# Side-chain swaps in a minibinder against an antibiotic biosynthesis monooxygenase

The target is an antibiotic biosynthesis monooxygenase from Desulfobacter.

Target sequence: MIILKINLTVLAEKQKEFLQTLLSLIESIKKEKGCSSYALFYEITDKNSFCIMEEWTNQKDLNHHLKSFRFGVLLGTKPLLLKPPIIQIYTPIDIRGMVFVEAIRAKEKE

Starting binder sequence: SSEKKERIFELFLMLLELALESGELDEDEAAELLRIMIKFFDGGNPDILIQQIRSVFSSPESQDIIDDFEKEDDD

Modelled complex:
Amino acid sequence: MIILKINLTVLAEKQKEFLQTLLSLIESIKKEKGCSSYALFYEITDKNSFCIMEEWTNQKDLNHHLKSFRFGVLLGTKPLLLKPPIIQIYTPIDIRGMVFVEAIRAKEKE
Amino acid sequence: SSEKKERIFELFLMLLELALESGELDEDEAAELLRIMIKFFDGGNPDILIQQIRSVFSSPESQDIIDDFEKEDDD
């Protein structure tokens, strides 16, 4: 599993145009081969700050996405931003869920 | 100007056609891209529109075409 994290700081007067662009892409990106998750977040206390979190099954499918016109449209929103987008790609070594959390919480009772 | 926006839109359509011919995009993808880009052209700034097109069409051939357009369109 590979995680693509994109942080975008949007000009206040351009938020509607930015969101309109992302909403037109979301359904299509979710259907791309290897996309297991796509979510858009914004900070409640700083509505100019957006974060896109994408999950990809393998590097080949992520590379195809990065070369796609849809990713190019996302990059084309750069004039709507206060600063360049911050792009980070993570390859998790380990993934743990609620079972791990429950085990940790049980240890504190000792 | 309105004339500059029209020439940039023509550039976009030429690049879209090239992507269809090369197989880089299929007809459904081209239609999706056209719908998205029309929104950018509605009320968009010509200088910004060129940057958007450059981000969308990243092939070396496309970049050469965009470079040539900008050389002829500098005023």

All structures and outcomes here are computed predictions, and none has been tested experimentally.

## Trial 1

The binder swaps Leu25→Asn, Glu29→Leu, Glu32→Gln and Ile36→Thr together score far below the starting design, which remains the reference for comparison. Originally, binder Leu25, Glu29 and Glu32 gather around target Phe69, with Glu32 also hydrogen-bonded to target Ser28 and paired with target Arg70. Binder Ile36 rests on target Val73. The variant cannot be placed reliably, so its contacts are unknown, but losing nonpolar surface and negative charge may both contribute.

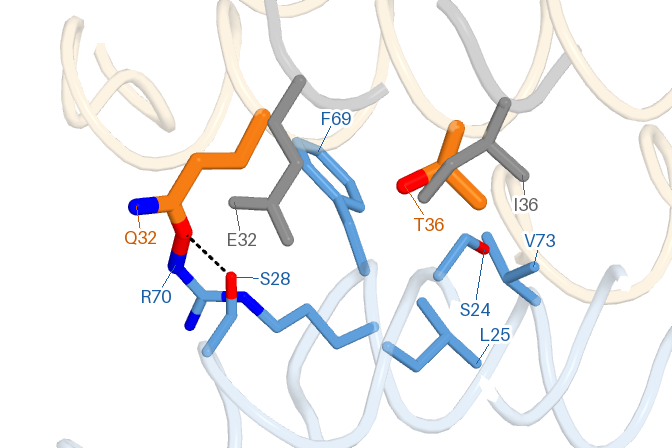
Glu32→Gln and Ile36→Thr near target Ser28, Phe69, Arg70 and Val73, with old side chains gray, new ones orange and target residues blue. Each close-up shows one of several predicted models, with close polar atoms joined by dashes; the description keeps to bonds found in a majority of the models.

## Trial 2

With Glu32→Asn, Leu33→Tyr, Gln51→Leu and Gln52→Arg, the design is far less likely to bind, by the model. No dependable complex emerges. The swaps remove the charge that pairs with target Arg70, enlarge a side chain lying against target Phe69, and replace the glutamine that hydrogen-bonds to the backbone of target Gly76. Any of these could be responsible.

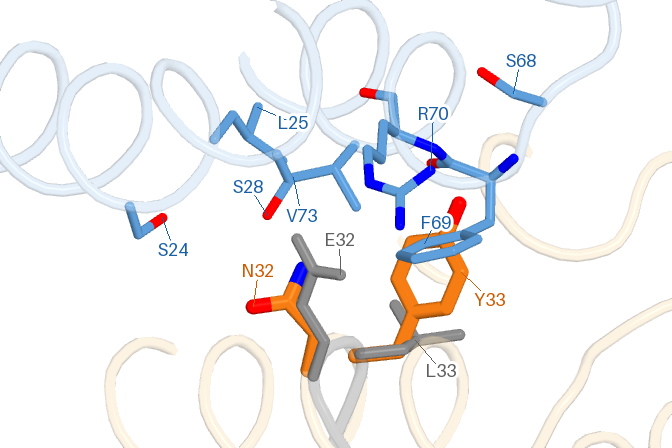
Glu32→Asn and Leu33→Tyr, laid onto the earlier design's pose, near target Ser28, Phe69 and Arg70.

## Trial 3

Ser55→Asn, in the binder's third helix, is predicted to bind more weakly than the reference. Serine touches target Leu75, whereas asparagine also reaches target Gly72 and Gly76, and binder Ile48 gains contact with target Leu80. The broader interface does not explain the decline.

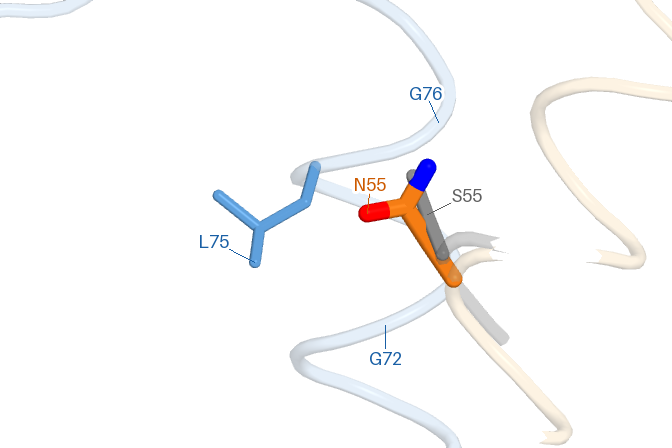
Ser55→Asn beside target Gly72, Leu75 and Gly76.

## Trial 4

Glu29→Tyr, in the second helix, scores far below the reference. Glutamate lies against target Phe69, and with tyrosine the binder has no reliable placement. Although aromatic rings often associate favorably, this position may lack room for a ring, or may need a negative charge near target Arg70.

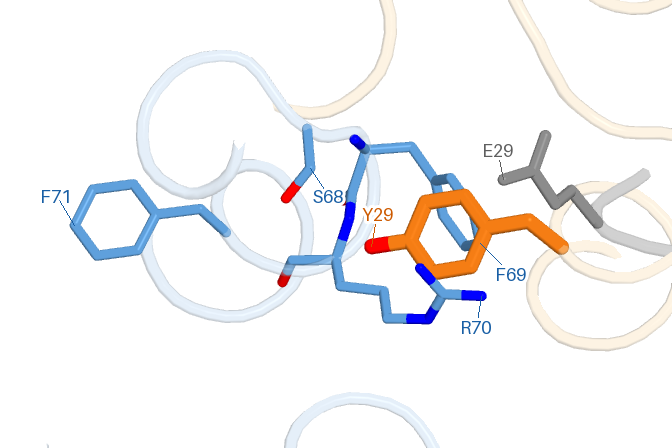
Glu29→Tyr, laid onto the earlier design's pose, near target Phe69 and Arg70.

## Trial 5

Combining Gln52→Ile with Ser55→Asn gives a design predicted to bind more tightly, and it becomes the reference. Binder position 52 gives up its hydrogen bond to the backbone of target Gly76, but isoleucine still covers that glycine and also meets target Val73. Binder Asn55 lies over target Gly72 and Leu75. Binder Ile48, Gln51 and Val56 gain contacts with target Leu80, Gly76 and Gly72 respectively, while binder Phe40 leaves target Val73.

Because Ser55→Asn is unfavorable alone, the gain points to Ile52, at least in this pairing. Glycines leave a shallow patch on a helix, and a branched nonpolar side chain plausibly fits this one better than a flexible amide.

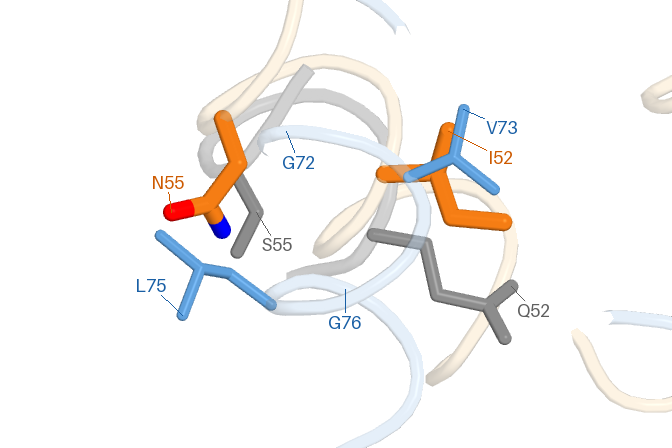
Gln52→Ile and Ser55→Asn with target Gly72, Val73, Leu75 and Gly76.

## Trial 6

Gln51→Ser scores above the reference and is carried forward. Both residues contact target Gly76 and Pro79, but serine adds a hydrogen bond to the Gly76 backbone. Its short side chain probably suits the close approach of the helices, and it restores a polar partner that this backbone loses with Gln52→Ile.

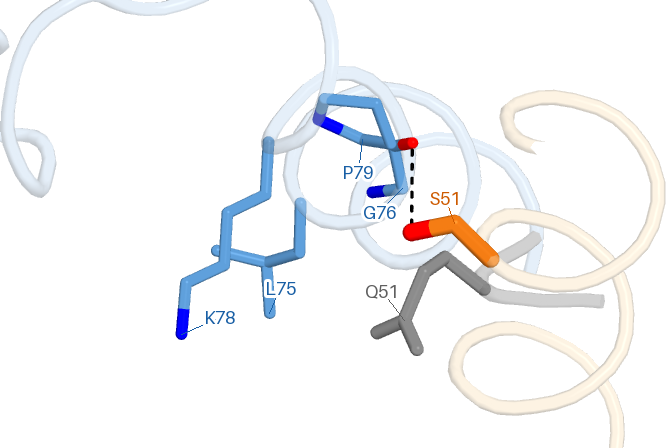
Gln51→Ser beside target Gly76 and Pro79.

## Trial 7

Glu29→Asp, Phe40→Leu, Gly44→Leu and Asp68→Gln make binding more likely, by the model, and all four enter the reference. Binder Asp29 stays against target Phe69 and takes over the salt bridge to target Arg70 from binder Glu32, which settles against target Ser28. Binder Leu40 keeps the contact with target Thr21 and adds target Gln20. In the following loop, Leu44 reaches target Glu17, where glycine offers no lasting contact. Binder position 68 remains off the interface.

Elsewhere, binder Ile36 meets target Leu25, binder Lys39 forms a backbone hydrogen bond with target Gln20, and binder Val56 leaves target Phe69. Fuller coverage of the target helix bearing Gln20 may explain the gain, but no single swap can be credited.

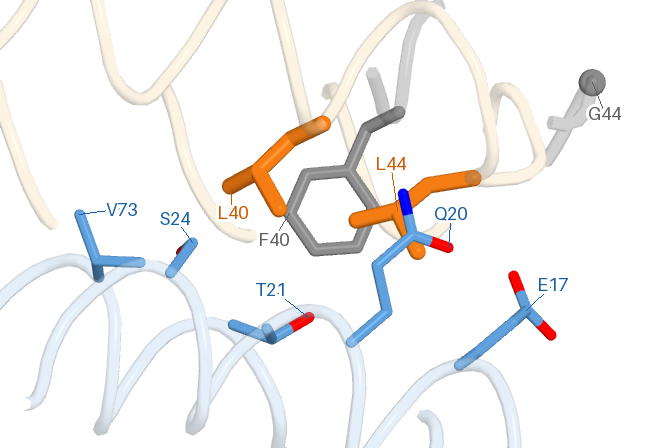
Phe40→Leu and Gly44→Leu with target Glu17, Gln20 and Thr21.

## Trial 8

Asn45→Asp leaves predicted binding about the same and is not retained. The binder's asparagine hydrogen-bonds to target Glu17 through both backbone and side chain. Aspartate keeps the backbone bond and forms a salt bridge with target Lys14, but brings its negative charge close to that of Glu17. Attraction and repulsion may cancel.

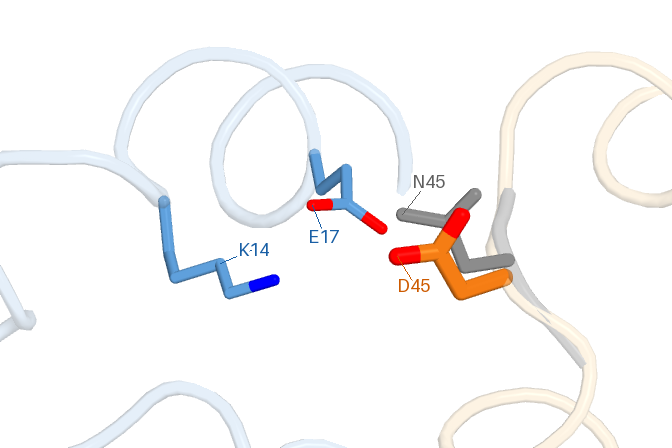
Asn45→Asp with target Lys14 and Glu17.

## Trial 9

The pair Glu32→Leu and Ile52→His is predicted to bind far more weakly. Binder Leu32 still touches target Ser28 but cannot hydrogen-bond through its side chain, and it loses target Phe69. Binder His52 adds contacts with target Thr21 and Thr77 and a hydrogen bond to the backbone of target Val73. Meanwhile, binder Asn45 loses its backbone bond to target Glu17, and binder Val56 leaves target Gly72. The cost could come from the missing glutamate, from a polar ring crowding the isoleucine's site, or from both.

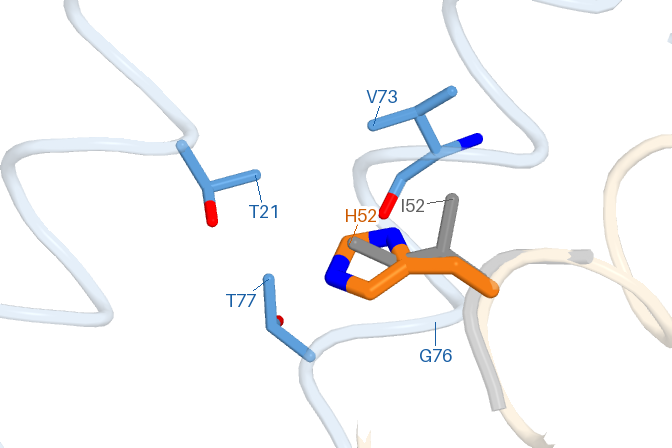
Ile52→His among target Thr21, Val73, Gly76 and Thr77.

## Trial 10

A variant carrying Glu32→Leu, Lys39→Thr, Ser51→Ile and Val56→Ile scores far below the reference. The hydrogen bonds from binder positions 32, 39 and 51 to target Ser28, Gln20 and Gly76 all disappear. Binder Ile56 touches target Phe69 in place of Gly72, the binder shifts, and its Leu40 loses target Gln20 and Thr21. Larger side chains over the target glycines may displace the helix, although Glu32→Leu is also shared with the previous trial.

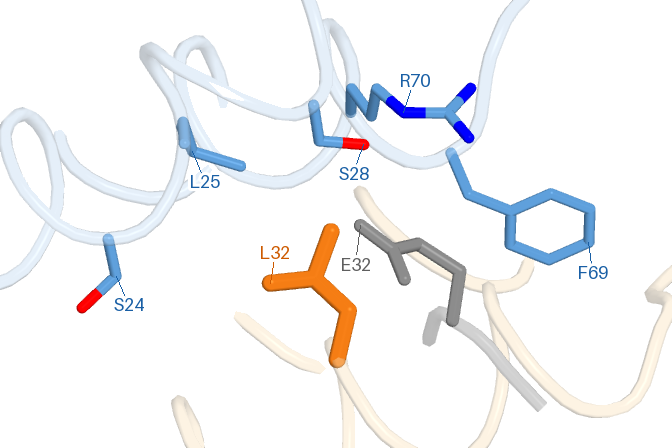
Glu32→Leu near target Ser24, Leu25, Ser28 and Arg70.

## Trial 11

Ser58→Arg scores about level with the reference, so serine stays. This binder loop position has no persistent target contact, and even the long arginine only grazes target Lys67, apparently too lightly to matter.

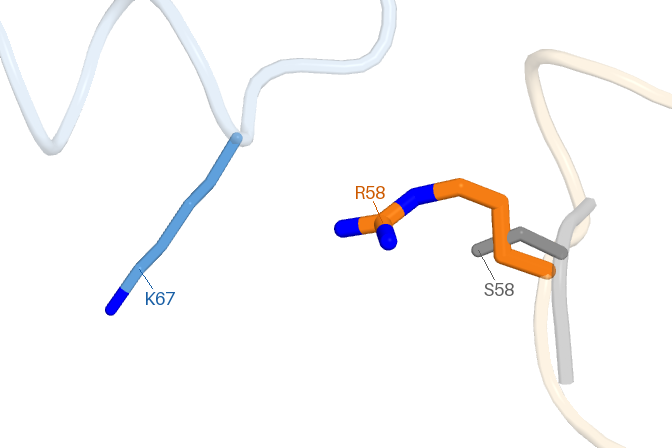
Ser58→Arg near target Lys67.

## Trial 12

After Leu25→Met and Ile66→Leu, predicted binding is essentially unchanged, and neither is kept. Binder position 25 only brushes target Phe69 with either side chain, and binder position 66 stays off the interface. Binder Ile36 loses its contact with target Leu25 at no evident cost.

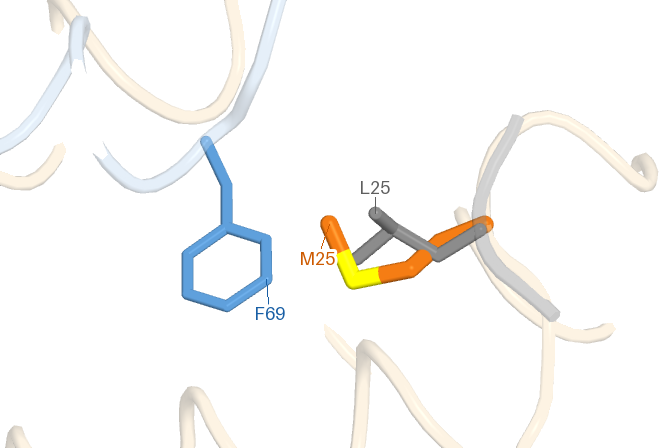
Binder Leu25→Met near target Phe69.

## Trial 13

Asp29→His, Leu33→Trp, Ile48→Arg and Ser51→Phe make binding far less likely, by the model. The variant has no trustworthy position on the target. The swaps remove the acid paired with target Arg70 and the hydroxyl bonded to target Gly76. They also add bulk at target Phe69 and a positive charge where isoleucine covers target Pro79 and Leu80. Every replacement is larger, so crowding is a plausible cause.

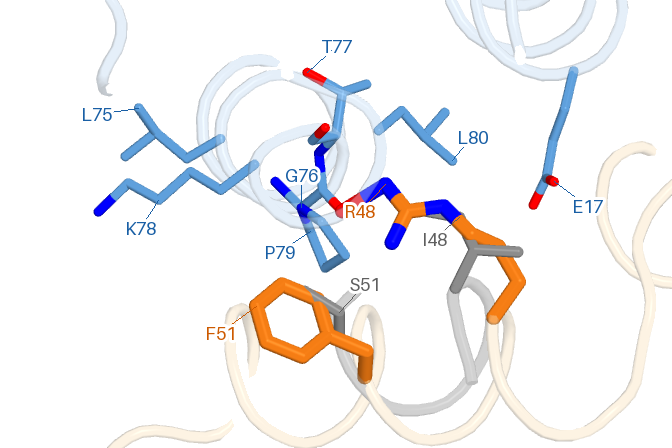
Ile48→Arg and Ser51→Phe near target Gly76, Pro79 and Leu80.

## Trial 14

Met14→Glu, in the binder's first helix, scores about the same as the reference and is set aside. Neither residue engages the target steadily, which probably explains why so marked a chemical change has little effect.

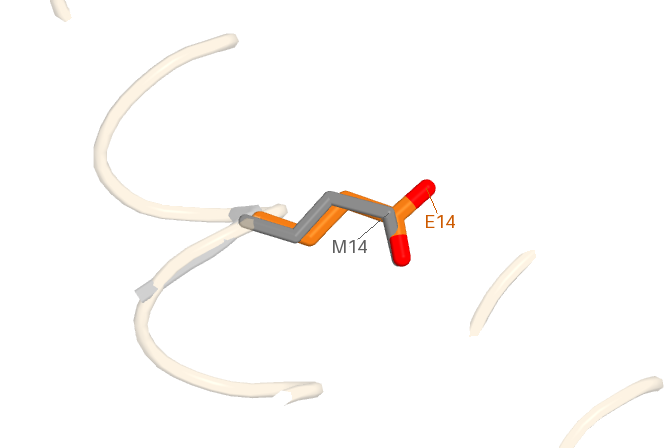
Met14→Glu, with no target residue close enough to draw.

## Trial 15

With Ile48→Val, the design is predicted to bind about as tightly as before, and isoleucine is retained. The shorter valine loses target Pro79 but keeps target Leu80, while binder Leu40 gains target Ser24. Contact with Pro79 from this position therefore seems dispensable.

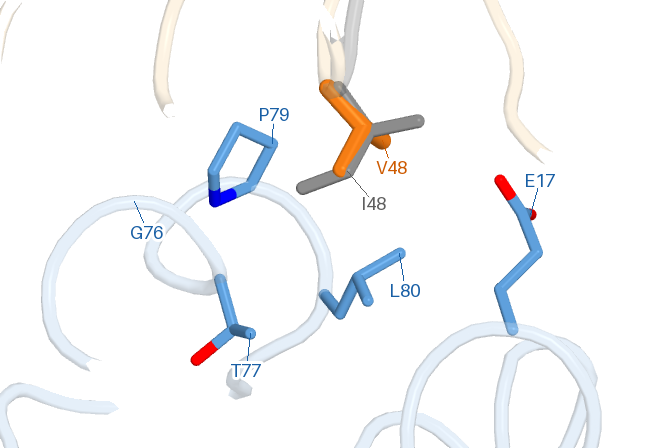
Ile48→Val beside target Pro79 and Leu80.

## Trial 16

Asn45→Ser makes no appreciable difference to predicted binding, and the reference stands. Serine reproduces asparagine's backbone and side-chain hydrogen bonds to target Glu17, suggesting that either small polar residue serves. Binder Leu40 gains target Ser24 as binder Ile36 loses target Leu25.

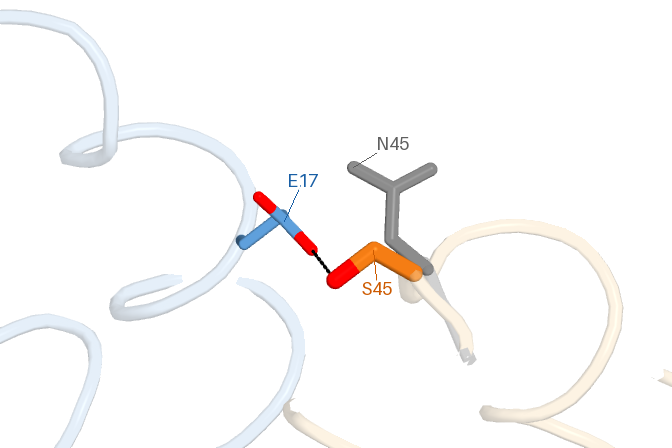
Asn45→Ser beside target Glu17.

## Trial 17

Gly43→Ile scores on a par with the reference and is not adopted. Isoleucine lies against target Gln20, which glycine scarcely reaches. However, binder Lys39 and Leu40 lose their interactions with that glutamine, and binder Asn45 loses its backbone bond to target Glu17. The new contact appears merely to replace existing ones.

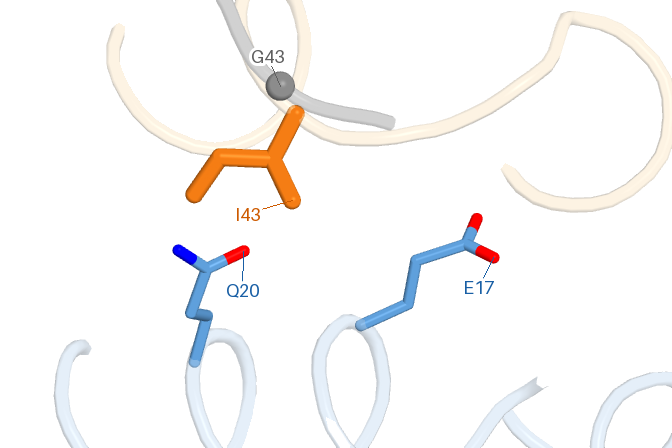
Gly43→Ile near target Glu17 and Gln20.

## Trial 18

Leu33→Phe with Ile48→Glu is about as likely to bind as the reference, by the model, and neither swap is carried forward. Binder Phe33 keeps target Phe69 and adds target Val73. Binder Glu48 keeps target Leu80 but exchanges target Pro79 for a salt bridge with target Lys14. Among other adjustments, binder Glu32 regains target Arg70 and binder Asn45 loses its backbone bond to target Glu17, so gains and losses may balance.

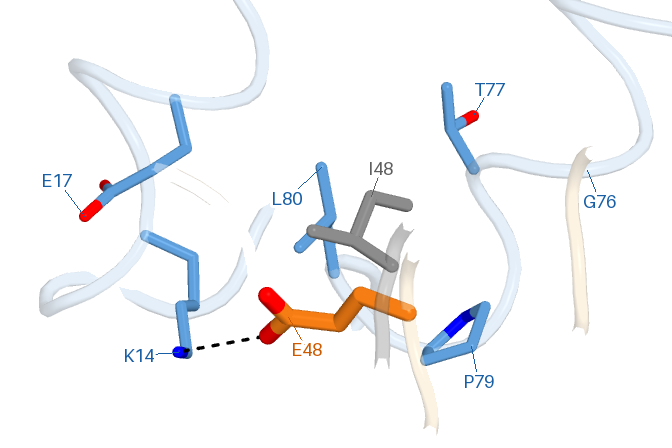
Ile48→Glu with target Lys14, Pro79 and Leu80.

## Trial 19

Together, Glu32→His, Leu33→Tyr, Leu44→His and Asn55→His give far weaker predicted binding. Binder His32 hydrogen-bonds to target Arg70 instead of Ser28, while binder Asp29 loses both its Arg70 salt bridge and its contact with target Phe69. Binder His44 gains hydrogen bonds to target Glu17 and Thr21, but binder Lys39 loses its bond to target Gln20. Binder Tyr33 and His55 keep their predecessors' partners. Disruption of the acidic pair is a plausible cause, though it is not isolated here.

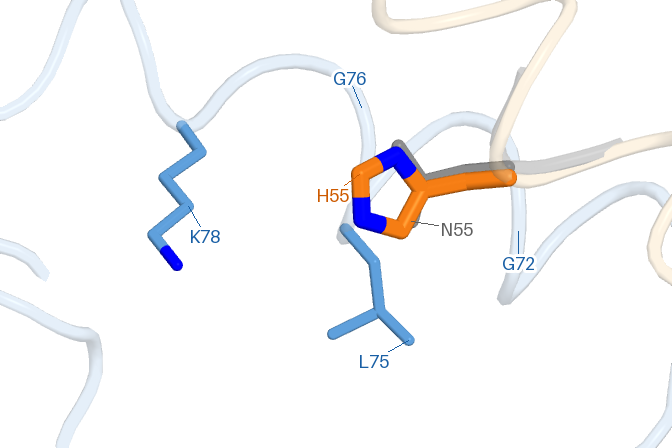
Asn55→His beside target Gly72, Leu75 and Gly76.

## The resulting design

The best design is that of trial 7, which scores far above the start. It carries Glu29→Asp, Phe40→Leu, Gly44→Leu, Gln51→Ser, Gln52→Ile, Ser55→Asn and Asp68→Gln.

Final binder sequence: SSEKKERIFELFLMLLELALESGELDEDDAAELLRIMIKLFDGLNPDILISIIRNVFSSPESQDIIDQFEKEDDD

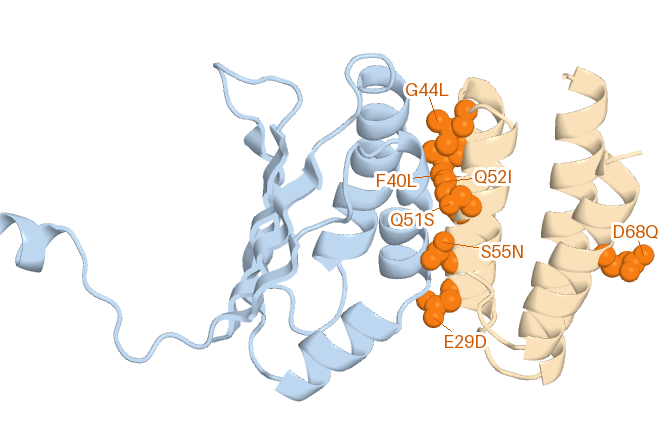
The final complex, with the target pale blue, the binder pale orange and side chains that differ from the start as orange spheres.

## What the predictions favor

On the binder's third helix, the predictions favor a close fit over target Gly72, Val73 and Gly76. The best-supported choices are nonpolar Ile52 and small, hydrogen-bonding Ser51. Binder Asn55 and Val56 complete this face, although Asn55 alone is unfavorable. Binder position 48, facing target Leu80, is more tolerant.

On the second helix, they favor acids at binder positions 29 and 32, facing target Arg70 and Ser28, with nonpolar residues at 33, 36 and 40 against target Phe69, Leu25 and Thr21 respectively. In the adjoining binder loop, Leu44 and a small polar residue at 45 engage target Glu17. The swaps tried at peripheral binder positions 14, 58 and 66 offer no predicted gain.

The predictions argue against removing either acid, and against bulky residues at binder position 51 or histidine or arginine at 52. Every such variant scores far below its reference, although only Glu29→Tyr is tested alone.